Interviewer: What surface does this minibinder cover? Its target is a bacterial bifunctional deaminase-reductase C-terminal domain-containing protein.

The target sequence is: MKPYVICLMHSSLDGRTHPSRWRPKGAGTDWFEKIHDELGGDAWVIGRITGSEFAKGKPYPATSSETFPRQNWFARRDAKTYGVVLDAQGKIGWGRSDIGGDPIVVVLTEGVPDSHLAGLRGEGVSYIFAGKSEIDLALALDILNRELGVKRLLVEGGGVANGAFLRAGLIDEFNLILSPAVDGASGAPFVFSSTEADSDKRAPLAAMTLEGVRELGSGVLLLRYLIKNDPQAVGK

The 84-residue starting binder is: SRERERRIEELLRRFKELVEEVKIADEDELKEIYKEKKKVVDELNEVLGDSDKEAQKIADKLRFIFLYYFQPFLHSPKFRKFKQ

The two are predicted to dock like this:
Amino acid sequence: MKPYVICLMHSSLDGRTHPSRWRPKGAGTDWFEKIHDELGGDAWVIGRITGSEFAKGKPYPATSSETFPRQNWFARRDAKTYGVVLDAQGKIGWGRSDIGGDPIVVVLTEGVPDSHLAGLRGEGVSYIFAGKSEIDLALALDILNRELGVKRLLVEGGGVANGAFLRAGLIDEFNLILSPAVDGASGAPFVFSSTEADSDKRAPLAAMTLEGVRELGSGVLLLRYLIKNDPQAVGK
Amino acid sequence: SRERERRIEELLRRFKELVEEVKIADEDELKEIYKEKKKVVDELNEVLGDSDKEAQKIADKLRFIFLYYFQPFLHSPKFRKFKQ
Repeated sequence: MKPYVICLMHSSLDGRTHPSRWRPKGAGTDWFEKIHDELGGDAWVIGRITGSEFAKGKPYPATSSETFPRQNWFARRDAKTYGVVLDAQGKIGWGRSDIGGDPIVVVLTEGVPDSHLAGLRGEGVSYIFAGKSEIDLALALDILNRELGVKRLLVEGGGVANGAFLRAGLIDEFNLILSPAVDGASGAPFVFSSTEADSDKRAPLAAMTLEGVRELGSGVLLLRYLIKNDPQAVGK
Repeated sequence: SRERERRIEELLRRFKELVEEVKIADEDELKEIYKEKKKVVDELNEVLGDSDKEAQKIADKLRFIFLYYFQPFLHSPKFRKFKQ
């Protein structure tokens, strides 16, 4: 089974996500945290670069020649919310087992060295394997649902991570906090982005249905869309 | 100790200020704000122990908010070169 996947983003009117460039400055108050809390979720997902900003440790050196099977390993199974971190190559040395009280679950590929798994186990950081050389997001979501009971998962950027979920046909709902501001620059980051390798691929969307519009104050809107994906269009 | 607890409160207060600064920062101010945030976070990581769970949660929440506003720059090639 797959969790219900909610993408939540905050953007300017022209769909850009770098508030330091927006004009007028200070347009729209900070609603992201409030809407995040309202949506509720059993998990939230961040990528390696964002995840590394929470780490307290250093990369795990080998301290033994212990080996581990390429099987999912869970230090914690009883949390209300999990922090899921995409770290395909096993680059983050955590120095901690939770972020904000939410236990960490690392999504790895099978090529990660045993010394990294030893480090994760030693610090009580759960891990799952989803893919041989690249992360298979659909597999990761299935594992989180089946093994940890994750039913509602929040994807909150950046644009490349959002884009990966979008192109995989995995997003069920899009929530956009829309501020009365404009970036206007070529090259400014977007709500959904691609890598060079994926730049010609289309979003595999069969339908987007407006579910709601809320005025949050000071010209800020919350737009909620339900997504129907087209599985036949994935990868195209 | 009481001195340690006061230091934690001062660091969290400064971090809250940096969070407010990043919300309204112009792009050319972001590098200096990040440098100062890094100093605060590094010191918090040294000072916070197992008995400081509530302070750790506050610091994590502040870091989430900071990164929300900083995240597009965090992923840019310019920032990665700067951070090196």

Designer: It covers aromatic target residues, including F32, W44 and F54, and charged ones such as E33, E53 and R96, mainly with its third helix. Every structure and outcome here comes from computation, with no experiment to confirm it. Each mutant is made from, and compared with, the incumbent, the best design so far.

Interviewer: What does Y69E/H75Q do to the binder?

Designer: In helix 3, Y69 rests on target P19 and H75 on target I49. Predicted binding is far weaker, with no reliable pose. Losing ring contacts may explain it, but the two effects can't be separated.

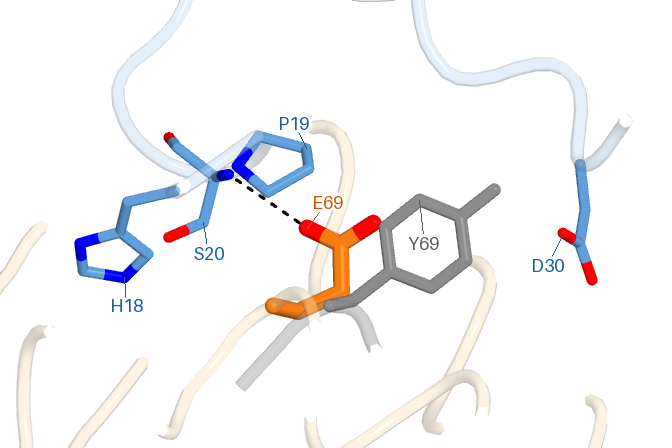
Y69E with target H18, P19, S20 and D30; the old side chain is gray, the new one orange and target residues blue. Throughout, dashed lines are the polar contacts of just the one model drawn; the text follows the consensus of the predictions, so the two can differ.

Interviewer: And L30Y/K37T, in helix 2?

Designer: L30 touches target S20, and K37 forms a salt bridge with target E53. The mutant is predicted to destabilize the complex. Y30 adds contact with target H18, but the binder shifts, and both position 37 and Y34 lose E53, a plausible cost.

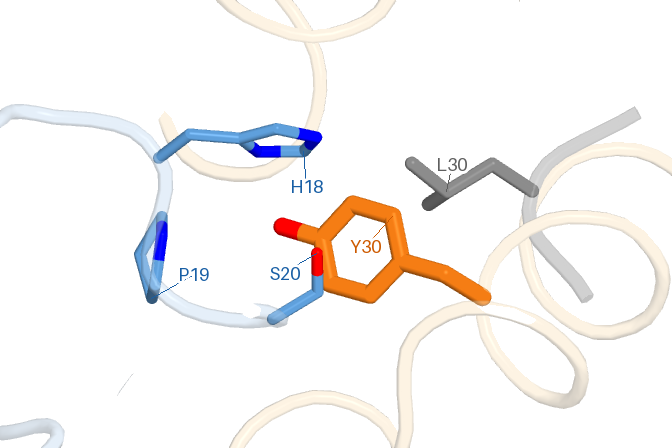
L30Y with target H18, P19 and S20.

Interviewer: What about K31E/Y68F?

Designer: K31, in helix 2, has no lasting target contact. Y68, in helix 3, hydrogen-bonds to target H10 and lies against H10 and F32. Predicted binding is about the same. F68 keeps the packing, suggesting the hydroxyl is dispensable.

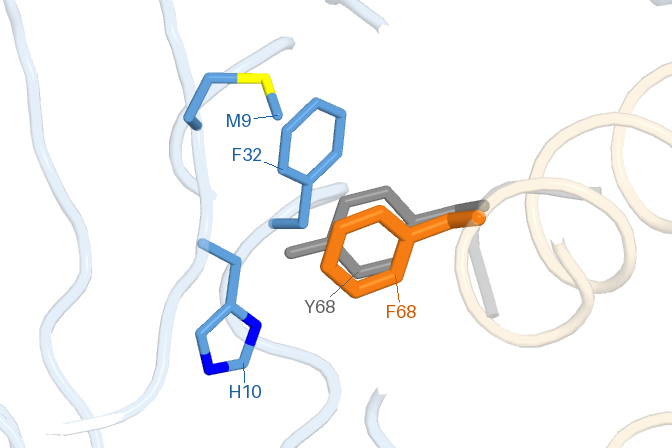
Y68F with target M9, H10 and F32.

Interviewer: And K31E/F64W?

Designer: F64, in helix 3, sits against target W44 and F54. The calculation is essentially indifferent. E31 stays unengaged, and W64 keeps only F54, so the larger ring seems to offer nothing extra.

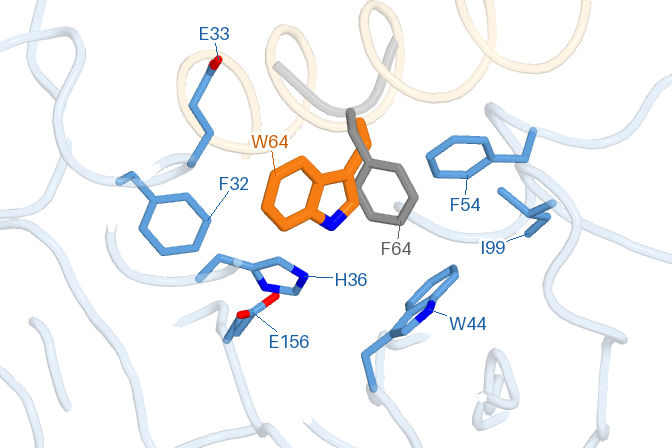
F64W with target F32, H36, W44 and F54.

Interviewer: How does D60A/F73L fare?

Designer: Both are in helix 3. D60 pairs with target R96, touches I99 and hydrogen-bonds to the G100 backbone; F73 touches target H18. The mutant is strongly disfavored by the calculation and cannot be placed confidently. Alanine cannot make those polar bonds, though F73L may contribute.

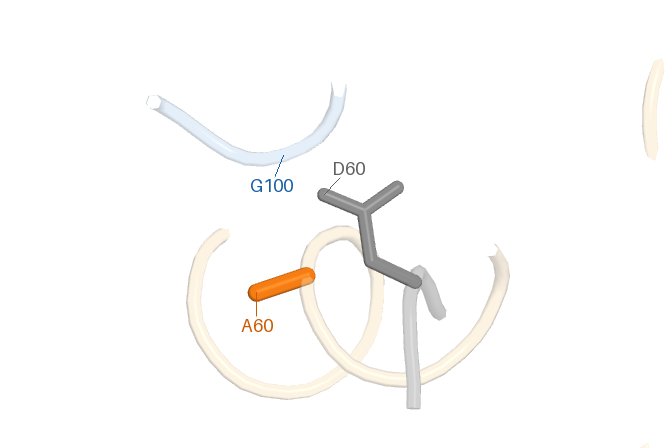
D60A with target G100, the old binder laid onto the new pose.

Interviewer: What about E27D/I65V?

Designer: E27, in helix 2, forms a salt bridge with target R21, and I65, in helix 3, touches target E33. Predicted binding barely moves. D27 instead hydrogen-bonds to target H18 and S20, perhaps an even trade, while V65 still reaches E33.

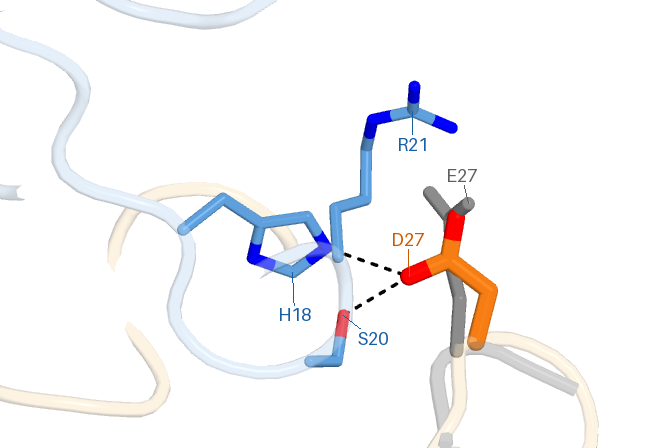
E27D with target H18, S20 and R21.

Interviewer: And L30M/D60L?

Designer: These replace the leucine on target S20 and the aspartate paired with target R96. The mutant is predicted to bind far more weakly, and its placement is uncertain. Leucine has roughly aspartate's shape without the charge, which hints that polarity matters at 60.

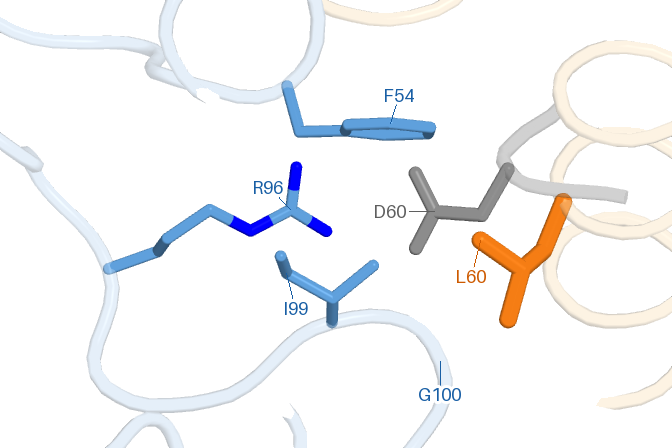
D60L with target F54, R96, I99 and G100.

Interviewer: What happens with E27L/D60Y?

Designer: The old acids pair with target R21 and R96, respectively. Replacing both is computed to be highly unfavorable. No dependable pose emerges, possibly because neither newcomer can balance an arginine's charge.

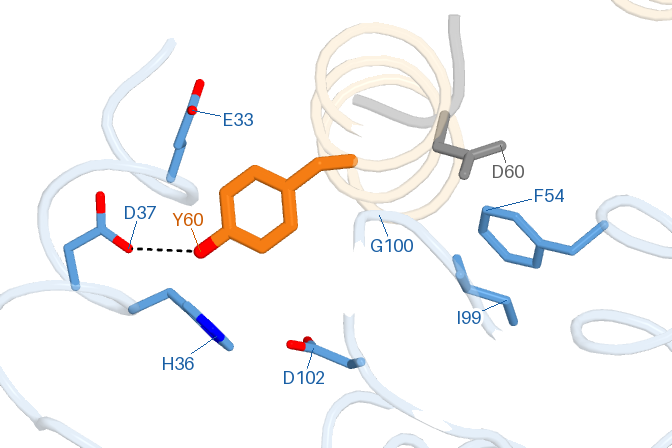
D60Y with target E33, H36, F54, I99 and G100.

Interviewer: And D26F/H75N?

Designer: D26, in a loop, forms a salt bridge with target R23, while H75 rests on target I49. Predicted binding is weaker. F26 lies against target R23 and K25, N75 only grazes I49, and binder Q71 loses its hydrogen bond to target T50. The new packing apparently doesn't cover those losses.

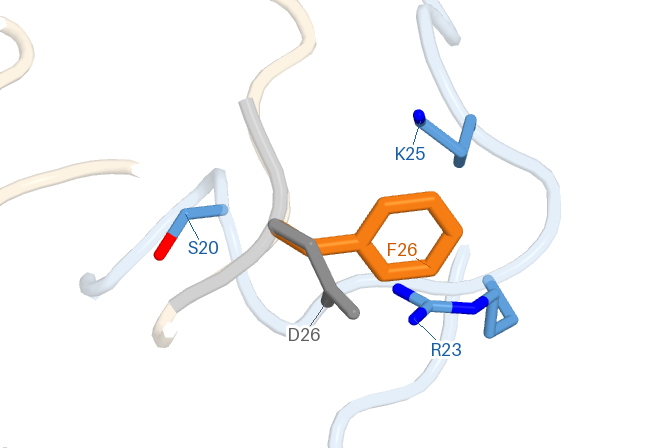
D26F with target S20, R23 and K25.

Interviewer: What about Y68I/L74R, in helix 3?

Designer: Y68 meets target H10 and F32; L74 meets target I49 and E53. The pair is computed to be roughly neutral. Yet the binder shifts, I68 keeps only F32, and R74 finds no stable partner. The contacts don't explain this tolerance.

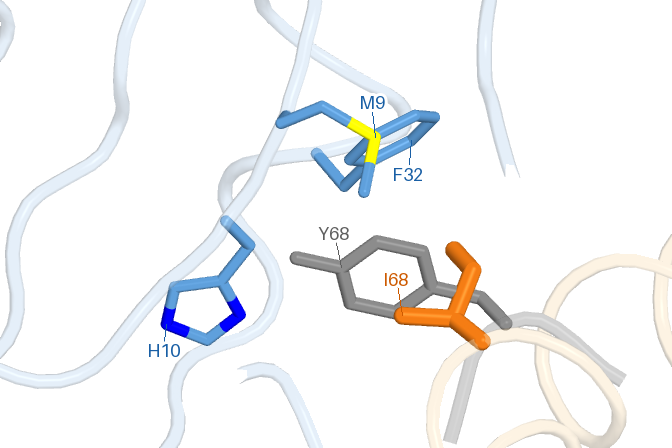
Y68I with target M9, H10 and F32.

Interviewer: And K61M/L67V, in the same helix?

Designer: K61 forms a salt bridge with target E33, and L67 lies against target E53 and F54. The mutant is disfavored by the calculation. M61 hardly reaches E33, and V67 trades F54 for target T50. Either the lost charge or the shorter side chain could be responsible.

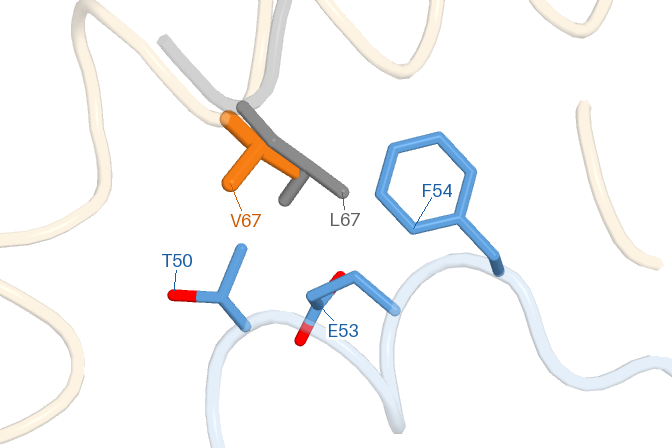
L67V with target T50, E53 and F54.

Interviewer: How about Y34R/D60M?

Designer: Y34, in helix 2, rests on target E53 and hydrogen-bonds to it; D60 holds target R96 and G100. The mutant is predicted to bind more weakly. In a shifted pose, R34 pairs with E53, but M60 disengages. New salt bridges, including some elsewhere, may compensate only partly.

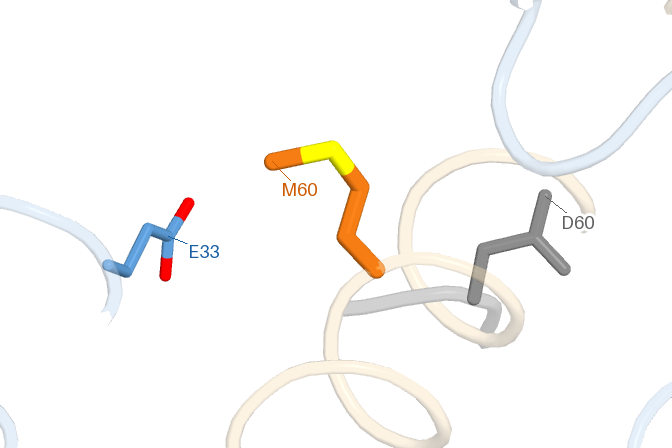
D60M with target E33, the old binder laid onto the new pose.

Interviewer: And Y34N/Y68M?

Designer: These tyrosines hydrogen-bond to target E53 and H10, respectively. The pair is predicted to destabilize the complex severely, leaving no trustworthy pose. Since 68 tolerates phenylalanine and isoleucine in other mutants, Y34N is the likelier cause.

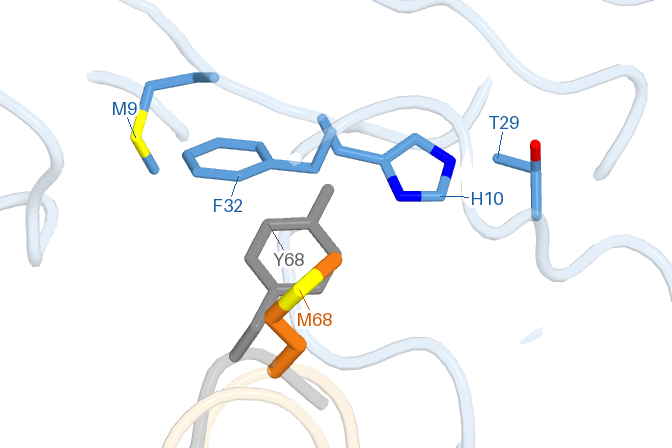
Y68M with target M9, H10, T29 and F32.

Interviewer: What does A25M/Y34F do?

Designer: A25, in a loop, just brushes target S20 and K25, while Y34 bonds to target E53. Predicted binding is much weaker, and the arrangement is uncertain. The missing hydroxyl at 34 may matter, though methionine could also crowd the loop.

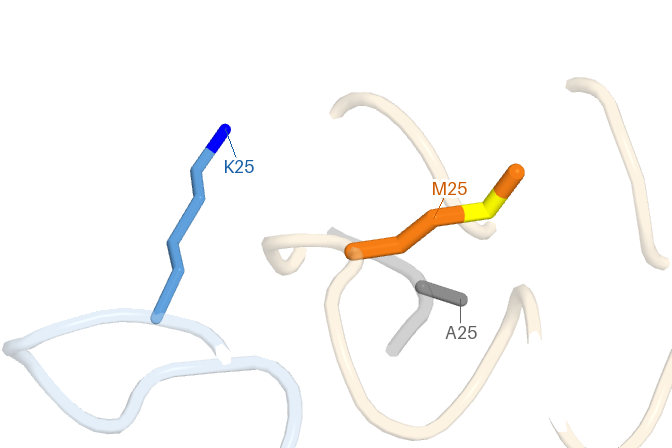
A25M with target K25.

Interviewer: And R63I/Y68F?

Designer: R63, in helix 3, touches target F54 and hydrogen-bonds to the E53 and F54 backbone, but lies near positively charged target R96. Y68 bonds to target H10. The mutant is predicted to bind more tightly and becomes the incumbent. I63 keeps contact with F54, and F68 with target H10 and F32. Because Y68F looks neutral alongside K31E, relief of charge repulsion at 63 is the likelier explanation.

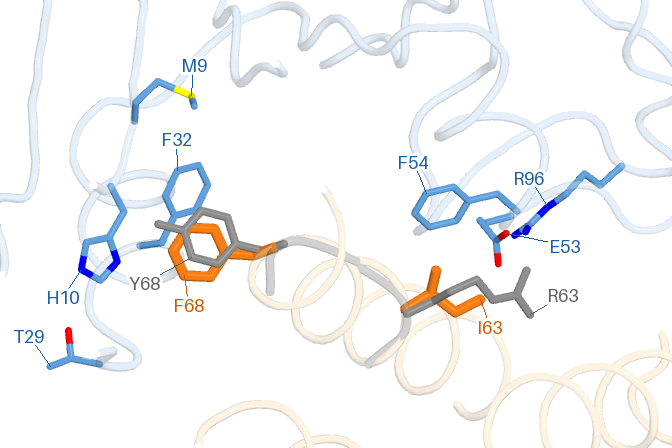
R63I/Y68F with target H10, F32, E53, F54 and R96.

Interviewer: What about F64Y/P72A, in helix 3?

Designer: In this incumbent, F64 touches target H36, and P72 touches target T17 and H18. The pair is strongly favored by the calculation and is carried forward. Y64 nestles among target F32, H36, W44 and F54 and hydrogen-bonds to E156. A72 touches target H18 and P189, and binder F68 and Y69 gain packing. The hydroxyl may anchor the ring, while alanine generally suits a helix better than proline; neither replacement is isolated.

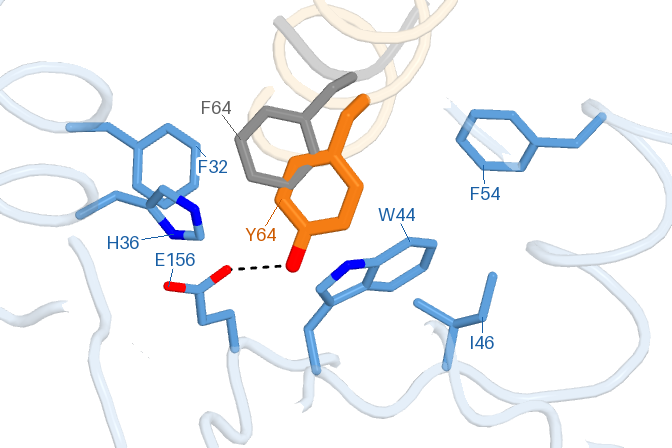
F64Y with target F32, H36, W44, I46, F54 and E156.

Interviewer: And K37Y/F73Y?

Designer: K37 pairs with target E53, and F73 rests on target H18. Predicted binding is essentially unchanged, so the incumbent stays. Y73 keeps H18, Y37 hydrogen-bonds to E53, and binder K38 takes over the salt bridge, which probably compensates.

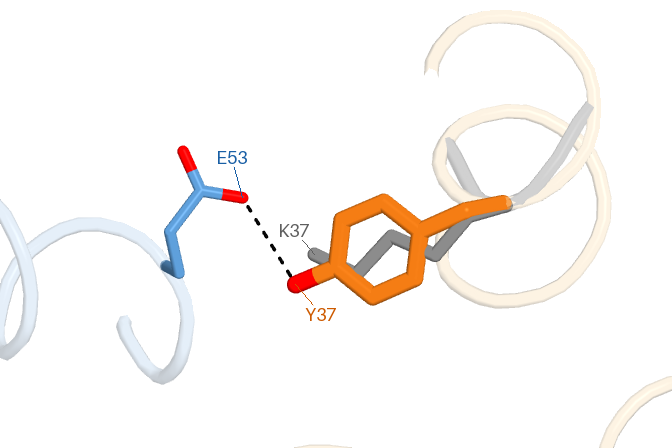
K37Y with target E53.

Interviewer: How does F15L/K61R fare?

Designer: F15, in helix 1, has no persistent target contact; K61 now pairs with target E33 and D37. The mutant is predicted to stabilize the complex and becomes the incumbent. L15 stays off the interface, R61 keeps the same partners, and binder Y69 gains a hydrogen bond to the backbone of target F32. Arginine may span the acids better, but the contacts don't settle which replacement helps.

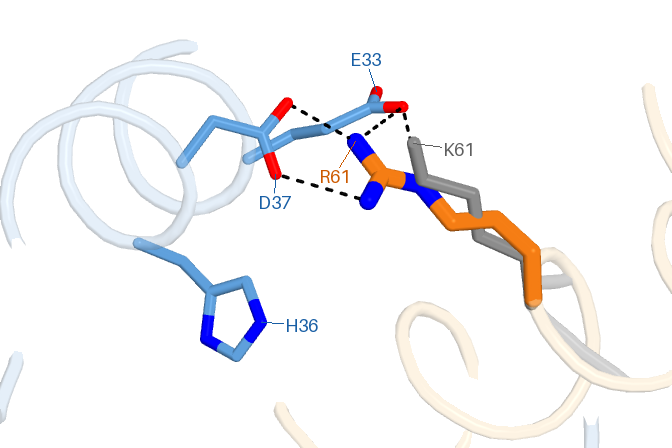
K61R with target E33, H36 and D37.

Interviewer: Which design comes out best overall?

Designer: The one carrying F15L/K61R/R63I/F64Y/Y68F/P72A. Its predicted binding is far stronger than the starting binder's, with a confidently modelled interface.

Its sequence is: SRERERRIEELLRRLKELVEEVKIADEDELKEIYKEKKKVVDELNEVLGDSDKEAQKIADRLIYIFLFYFQAFLHSPKFRKFKQ

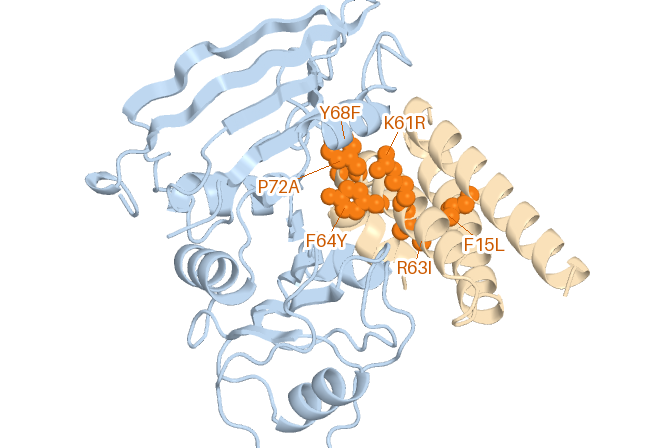
The final complex, with the target pale blue, the binder pale orange and side chains that differ from the start as orange spheres.

Interviewer: So what does this target want from a binder?

Designer: The predictions favor a third helix that combines nonpolar packing with matched charges. That means tyrosine at 64, reaching through the target's aromatic cluster to E156, nonpolar side chains at 63 and 67 against target F54, and phenylalanine at 68, though that position has some latitude. Alanine at 72 is favored together with Y64. Around this core, they favor aspartate at 60 for target R96 and G100, a positive residue at 61 for target E33 and D37, and tyrosine at 34 with a nearby lysine for target E53.

Avoid uncharged, hydrophobic replacements at 60, loss of Y34, and probably a positive charge at 63. Binder D26, Y69 and H75 also look worth keeping. Because the replacements all come in pairs, each single-position preference remains an inference.